# Mutating a nanobody against ribosomal protein uS10

The target is the archaeal small ribosomal subunit protein uS10.

Target sequence: MSKARIRLESQNCADLDAVCNQIRDIAVRAGVELKGPVPLPTKKLRISTRKTPCGDGSDTYEKWEMRIHKRLIEITADDRIMREVMRIRIPDSVHVEMTLG

Starting nanobody, numbered sequentially along the chain: QVQLVESGGGLVQAGGSLRLSCAASGFTADDRVDAWFRRAPGKEREFVAAIGYSPHMTFYTDSVKGRFTISRDHAKNTVSLQMNSLRPEDTAVYYCATKRIDDDYQYWGQGTRVTVSA

A model of the two together, with the target as the first chain:
């Protein structure tokens, strides 16, 4: 039996939570232990962009803040469970990284 | 016929970086998994990283997490492994492999040697 740490990230909390719920459902059906999802600190990215991209001689900048929400799930997993996790439809907004060991 | 060809190996000093590439031909599957394995001298082959059917889902062995990044370019049918902060313990022959999700890995490349000097 291996432990897998699953890190999930998304700008969209609803999509993030939906993927976390699918992972929980797999764990429940398989009868394996699951810890989490534990919310991790939200990553904030600040971006400055020009408002006038055509370059008409006026320089105006806007600043945006992008928030990346993070979750951590730890699951006791075998090859069968990992195959079920791999079959989850992952929205484009969600990134999943697993560490085995 | 399925062919996997690795490239990008070489000699690098500890703390350095290398990028491995694996060009695949003759294999297409909707449920494809691509992976990198490595074999150090005198040791068994070990799992390093994998990228699943969804390119947003990646897997790493604990010893490389945070240092290695796997990616796939679907248009070029290539899988890459970016290796940063290399250590002498990463010295091995690296193999790419592919399979369908429910199968065992049955298609393997010839391997590319990576040597990390202290």
């Amino acid at each position: 039996m291996s432990k897998a740490r699953i890190r999930l990230e998304s700008q969209n909390c609803a999509d993030l939570d939906a993927v976390c719920n699918q992972i929980r459902d797999i764990a429940v059906r398989a009868g394996v232990e699951l810890k989490g999802p534990v919310p991790l600190p939200t990553k904030k990215l600040r971006i400055s962009t020009r408002k006038t991209p055509c370059g008409d001689g006026s320089d105006t900048y806007e600043k945006w803040e992008m928030r990346i929400h993070k979750r951590l799930i730890e699951i006791t997993a075998d090859d069968r469970i990992m195959r079920e996790v791999m079959r989850i439809r992952i929205p484009d907004s969600v990134h999943v990284e697993m560490t085995l060991g | 016929q399925v062919q996997l060809v690795e490239s990008g190996g070489g000699l690098v000093q500890a703390g350095g970086s290398l990028r491995l590439s694996c060009a695949a031909s003759g294999f297409t599957a909707d449920d494809r998994v691509d992976a990198w394995f490595r074999r150090a001298p005198g040791k068994e082959r070990e799992f390093v990283a994998a990228i699943g059917y969804s390119p947003h889902m990646t897997f790493y062995t604990d010893s490389v997490k945070g240092r290695f990044t796997i990616s796939r370019d679907h248009a070029k049918n290539t899988v890459s492994l970016q290796m940063n902060s290399l250590r002498p313990e990463d010295t091995a022959v690296y193999y790419c492999a592919t399979k369908r999700i429910d199968d065992d890995y049955q298609y393997w490349g010839q391997g590319t040697r990576v040597t990390v000097s202290a």

The structures and binding effects described here, however plausible, are computed rather than measured.

## S54N+P55G

For S54N+P55G, in the binder's CDR2, the predicted binding verdict is favorable. S54 rests against target I90, whereas N54 only grazes it, and position 55 has no steady contact before or after. Nearby, binder H56 gains a hydrogen bond to target D92. Trading rigid proline for flexible glycine may let the loop settle differently, though neither mutation can be credited alone. This mutant becomes the reference, the design on which further mutations are made and judged.

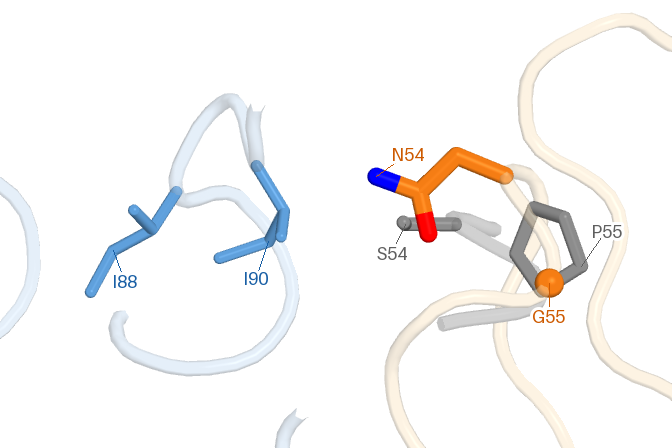
S54N+P55G near target I88 and I90, with old side chains gray, new ones orange and target residues blue. In every panel, a dashed line is a polar contact in that particular model; a bond that most other predictions lack is treated as absent in the text.

## H56S

According to the prediction, H56S binds worse than the reference. In CDR2, H56 touches target I90 and D92, hydrogen-bonds to D92 and pairs its backbone with target V96. The mutant cannot be placed reliably, so lost side-chain contact is only a possible explanation. H56 stays.

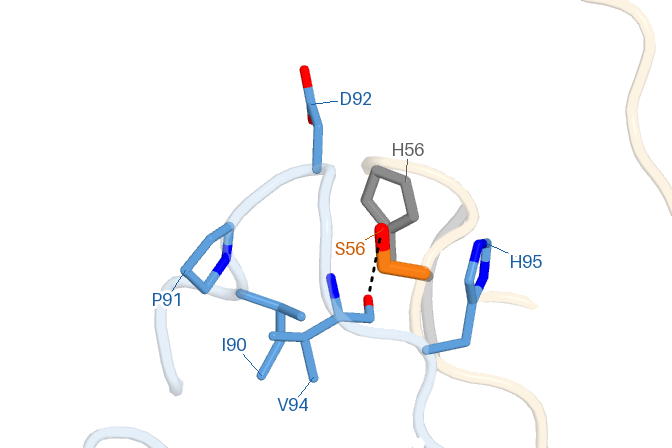
H56S beside target I90, D92 and H95.

## M57W

M57W reads as a large loss for predicted binding. This CDR2 methionine lies among target V85, M86, I90, V96 and M98, a hydrophobic patch between helix and strand. Tryptophan is also hydrophobic, but probably too bulky and rigid to fit. No dependable model of the complex emerges, and M57 is kept.

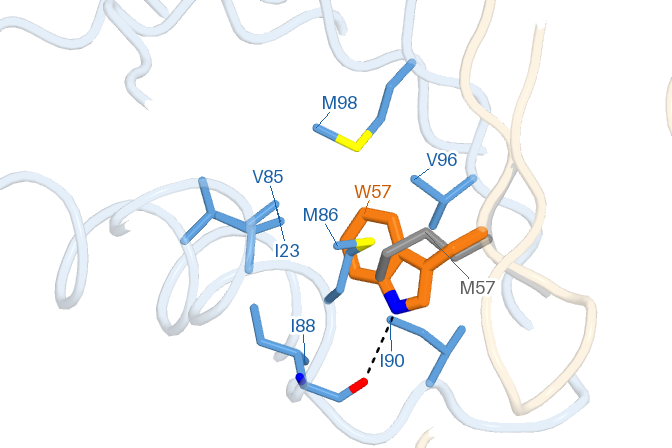
M57W among target V85, M86, I90, V96 and M98.

## F59K

Under F59K, interaction with the target is expected to be strongly disfavored. F59, in CDR2, meets three target methionines: M82, M86 and M98. The mutant's placement is uncertain, but lysine would presumably bring an unpaired charge onto this nonpolar surface. The reference stands.

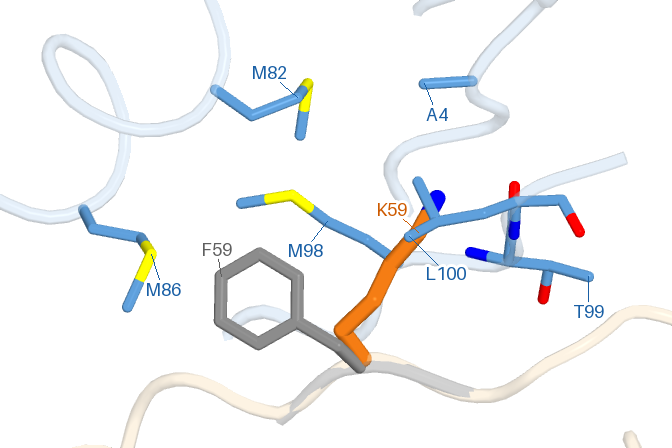
F59K laid onto the reference pose, near target M82, M86 and M98.

## H56V+T58L

H56V+T58L is modelled as likely looser than the reference. Binder H56 and T58 form backbone hydrogen bonds along the target strand carrying V96 and M98. Valine cannot replace histidine's side-chain hydrogen bonding, which may matter, but there is no trustworthy pose and the two effects cannot be separated. Both mutations are dropped.

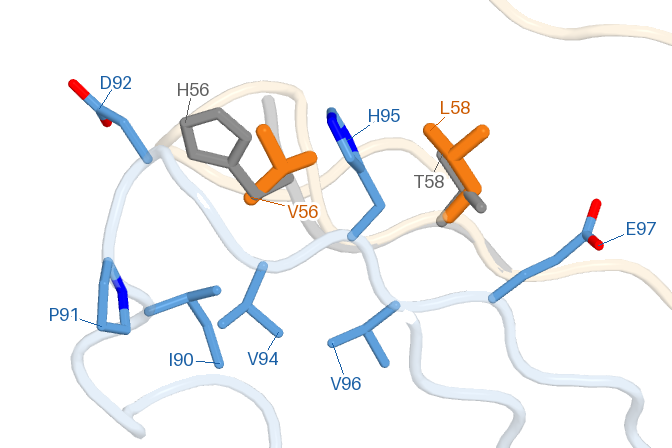
H56V+T58L alongside target D92, H95, V96 and E97.

## G52V

For G52V, the computed verdict is strongly favorable. Glycine at this CDR2 position makes no lasting target contact, while valine reaches target M86, already touched by binder M57 and F59. The small branched side chain plausibly fills a gap in that hydrophobic cluster. G52V joins the reference.

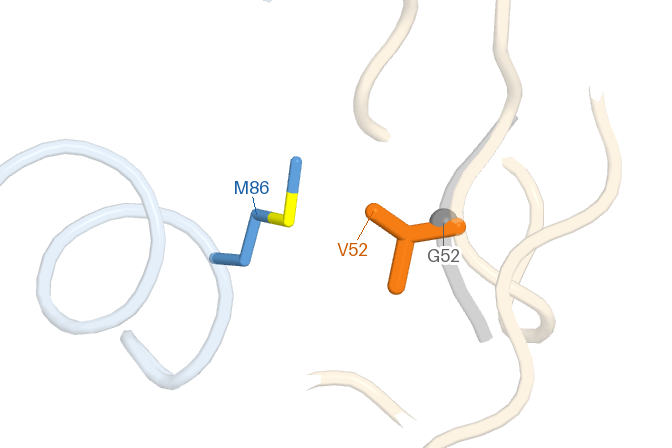
G52V next to target M86.

## D103G

By prediction, D103G binds about as well as the reference. This CDR3 residue hydrogen-bonds to target R83 through its backbone, and glycine does the same. The acidic side chain therefore seems to add little. The reference keeps D103.

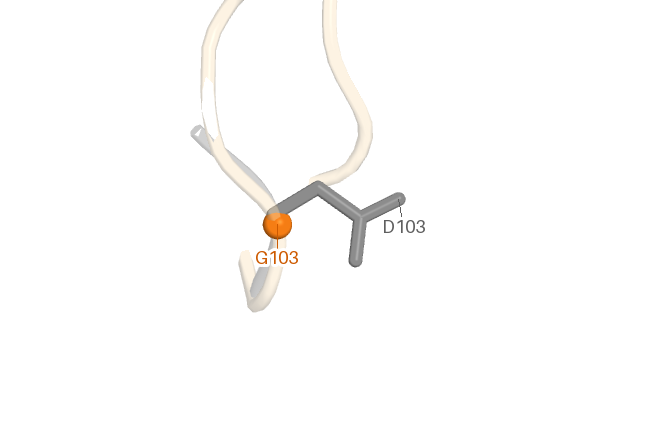
D103G, with no target residue near enough to be drawn.

## V52F+F59H

V52F+F59H amounts to a large predicted loss. Binder V52 touches target M86, and F59 touches target M82, M86 and M98. Phenylalanine may crowd position 52, and histidine may be too polar for position 59. The mutant has no reliable pose, and either mutation could be responsible. Neither is kept.

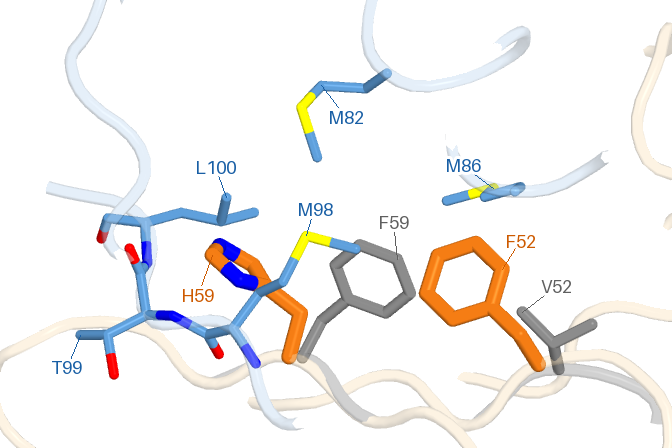
V52F+F59H laid onto the reference pose, near target M82, M86 and M98.

## M57I

With M57I, the interaction is expected to be essentially unaffected. Isoleucine keeps methionine's contacts with target M86, I90 and V96 but gives up V85 and M98. Set beside M57W, this suggests that the site accepts hydrophobic side chains of moderate size without needing every contact. M57 remains.

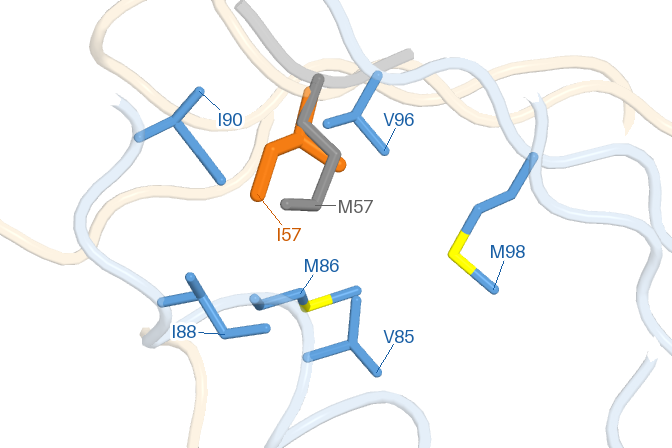
M57I among target V85, M86, I90, V96 and M98.

## I101D

I101D is computed as likely far looser than the reference. In CDR3, I101 lies against R83, M86 and R87 of the target helix. An acid might seem suited to two arginines, but isoleucine probably serves to cover the methionine and the arginines' nonpolar stems, which aspartate would do poorly. The mutant cannot be positioned with confidence and is set aside.

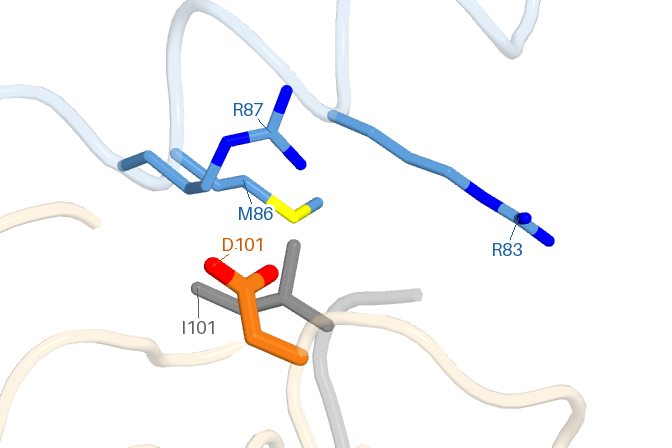
I101D laid onto the reference pose, beside target R83, M86 and R87.

## F59M

Looking at F59M, the predicted verdict is favorable. Methionine retains the ring's contacts with target M86 and M98 and loses the one with M82, so contacts alone do not explain the gain. A flexible nonpolar chain may simply fit this surface more comfortably. F59M is carried forward.

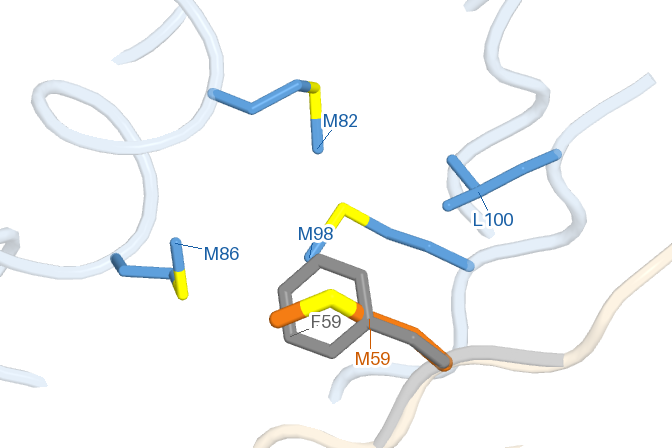
F59M near target M82, M86, M98 and L100.

## D102W

According to the prediction, D102W binds far worse than the reference. In CDR3, D102 forms a salt bridge with target R87 and a backbone hydrogen bond to target R83. Tryptophan keeps that hydrogen bond and leans on target R83, E84 and R87, but the salt bridge disappears and the binder shifts. The added surface apparently cannot replace the charge pair, and D102 stays.

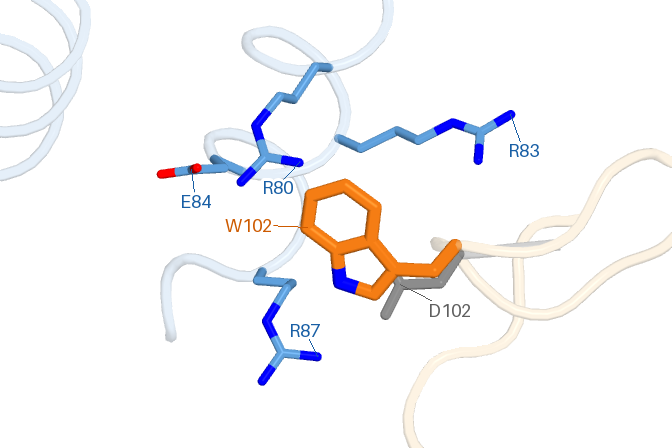
D102W beside target R80, R83, E84 and R87.

## D103G in the M59 background

Made on the reference that now carries M59, D103G is again a non-event for predicted binding. The backbone hydrogen bond to target R83 persists with either residue, as befits a contact that needs no binder side chain. The mutation is not adopted.

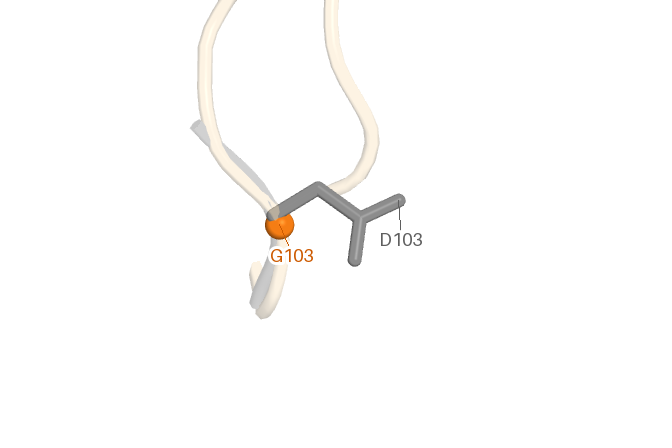
D103G, with no target residue within drawing distance.

## H56S+D103G

Under H56S+D103G, modelled binding is about unchanged. In this reference, H56 touches target D92 and H95, while S56 touches target I90 instead. The backbone bonds from position 56 to target V96 and from position 103 to target R83 both survive.

H56S alone is unfavorable in the earlier background. Perhaps V52 and M59 now anchor CDR2 well enough to tolerate it, although a contribution from D103G cannot be excluded. The reference is retained.

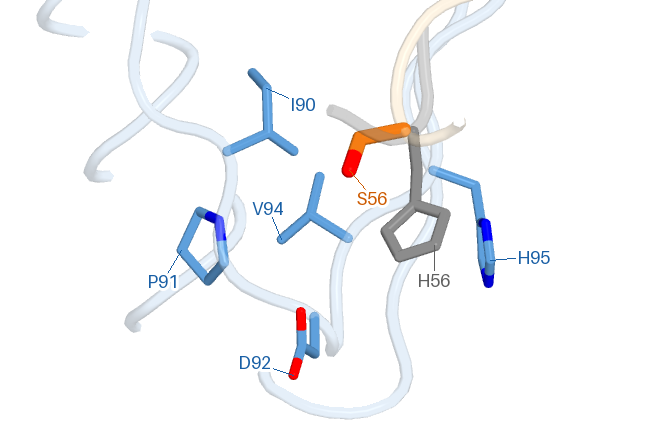
The H56S mutation near target I90, D92 and H95.

## G55P+M59F

G55P+M59F, which restores two starting residues, is predicted to bind far more loosely than the reference. Unlike glycine, P55 contacts target M86 and I90, and F59 adds target M82 and L100 to the partners of M59. Binder D31 gains a salt bridge with target R87, and binder M57 reaches target I88.

However, binder H56 loses its backbone hydrogen bond with target V96, and disturbed strand pairing may outweigh all the additions. The F59M result suggests that phenylalanine accounts for some of the loss, while proline's share is not isolated. Neither mutation is kept.

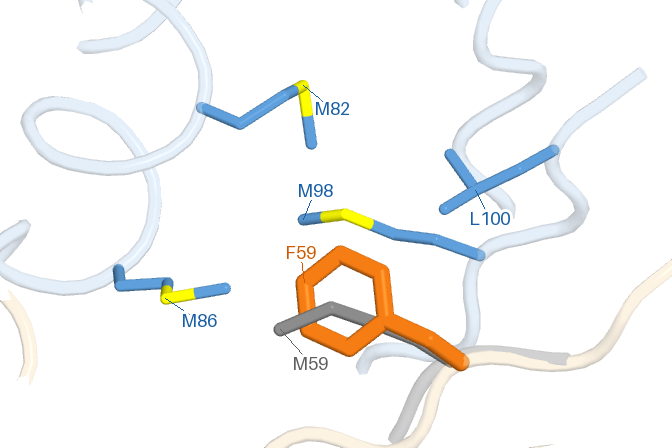
The M59F mutation near target M82, M86, M98 and L100.

## I101F

For I101F, the computed verdict is strongly unfavorable. Phenylalanine keeps the backbone hydrogen bond to target R83 and still touches target M86 and R87, but no longer nestles against R83. Together with I101D, this suggests that shape matters here as well as hydrophobicity. I101 stays.

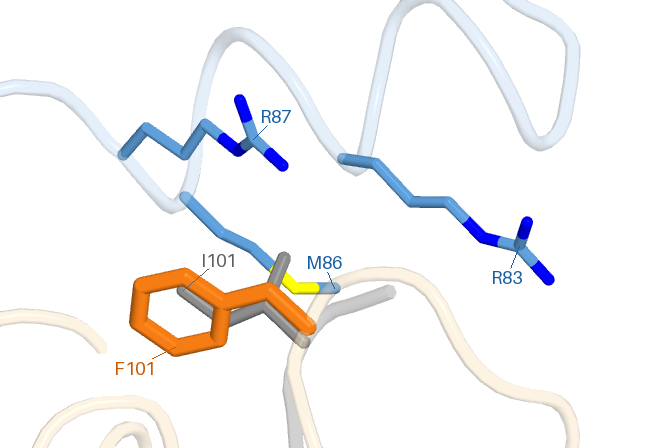
I101F beside target R83, M86 and R87.

## G52V+S54N+P55G+F59M

The best design overall carries G52V+S54N+P55G+F59M, all in CDR2. It is predicted to bind far better than the starting nanobody, with moderate confidence in the modelled interface.

Final sequence: QVQLVESGGGLVQAGGSLRLSCAASGFTADDRVDAWFRRAPGKEREFVAAIVYNGHMTMYTDSVKGRFTISRDHAKNTVSLQMNSLRPEDTAVYYCATKRIDDDYQYWGQGTRVTVSA

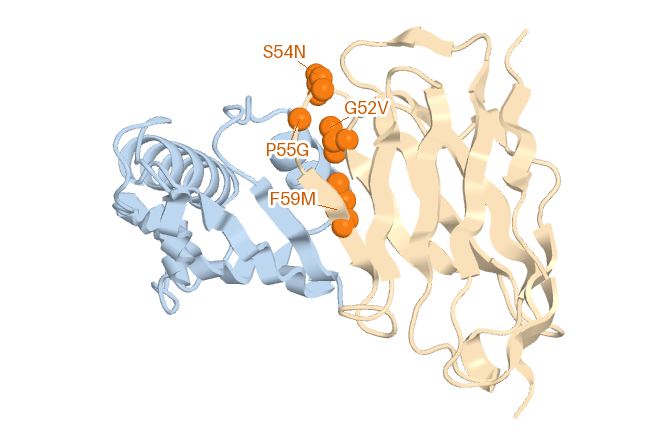
The whole final complex, with the target pale blue, the binder pale orange and side chains that differ from the start as orange spheres.

## What this target wants from a binder

The predictions favor a binder that pairs with the target's strand and covers the adjacent helix. Binder H56, T58, Y60 and D62 make backbone hydrogen bonds along target V96, M98 and L100, and binder D62 adds a salt bridge with target R5. In the preceding loop, N54 and G55 are favored as a pair.

Around target M86, the predictions favor nonpolar side chains of modest size: valine at binder position 52, methionine or isoleucine at 57, methionine over phenylalanine at 59, and isoleucine at 101. Beside this cluster, binder D102 pairs with target R87, and the untested binder D104 pairs with target R83. Position 103 tolerates glycine, while tolerance of serine at 56 depends on context.

The changes to avoid, by these predictions, are lysine at 59, aspartate at 101, bulky rings at 57, 101 or 102, and combinations that disturb the strand pairing. Good fit appears to count for more than additional contacts.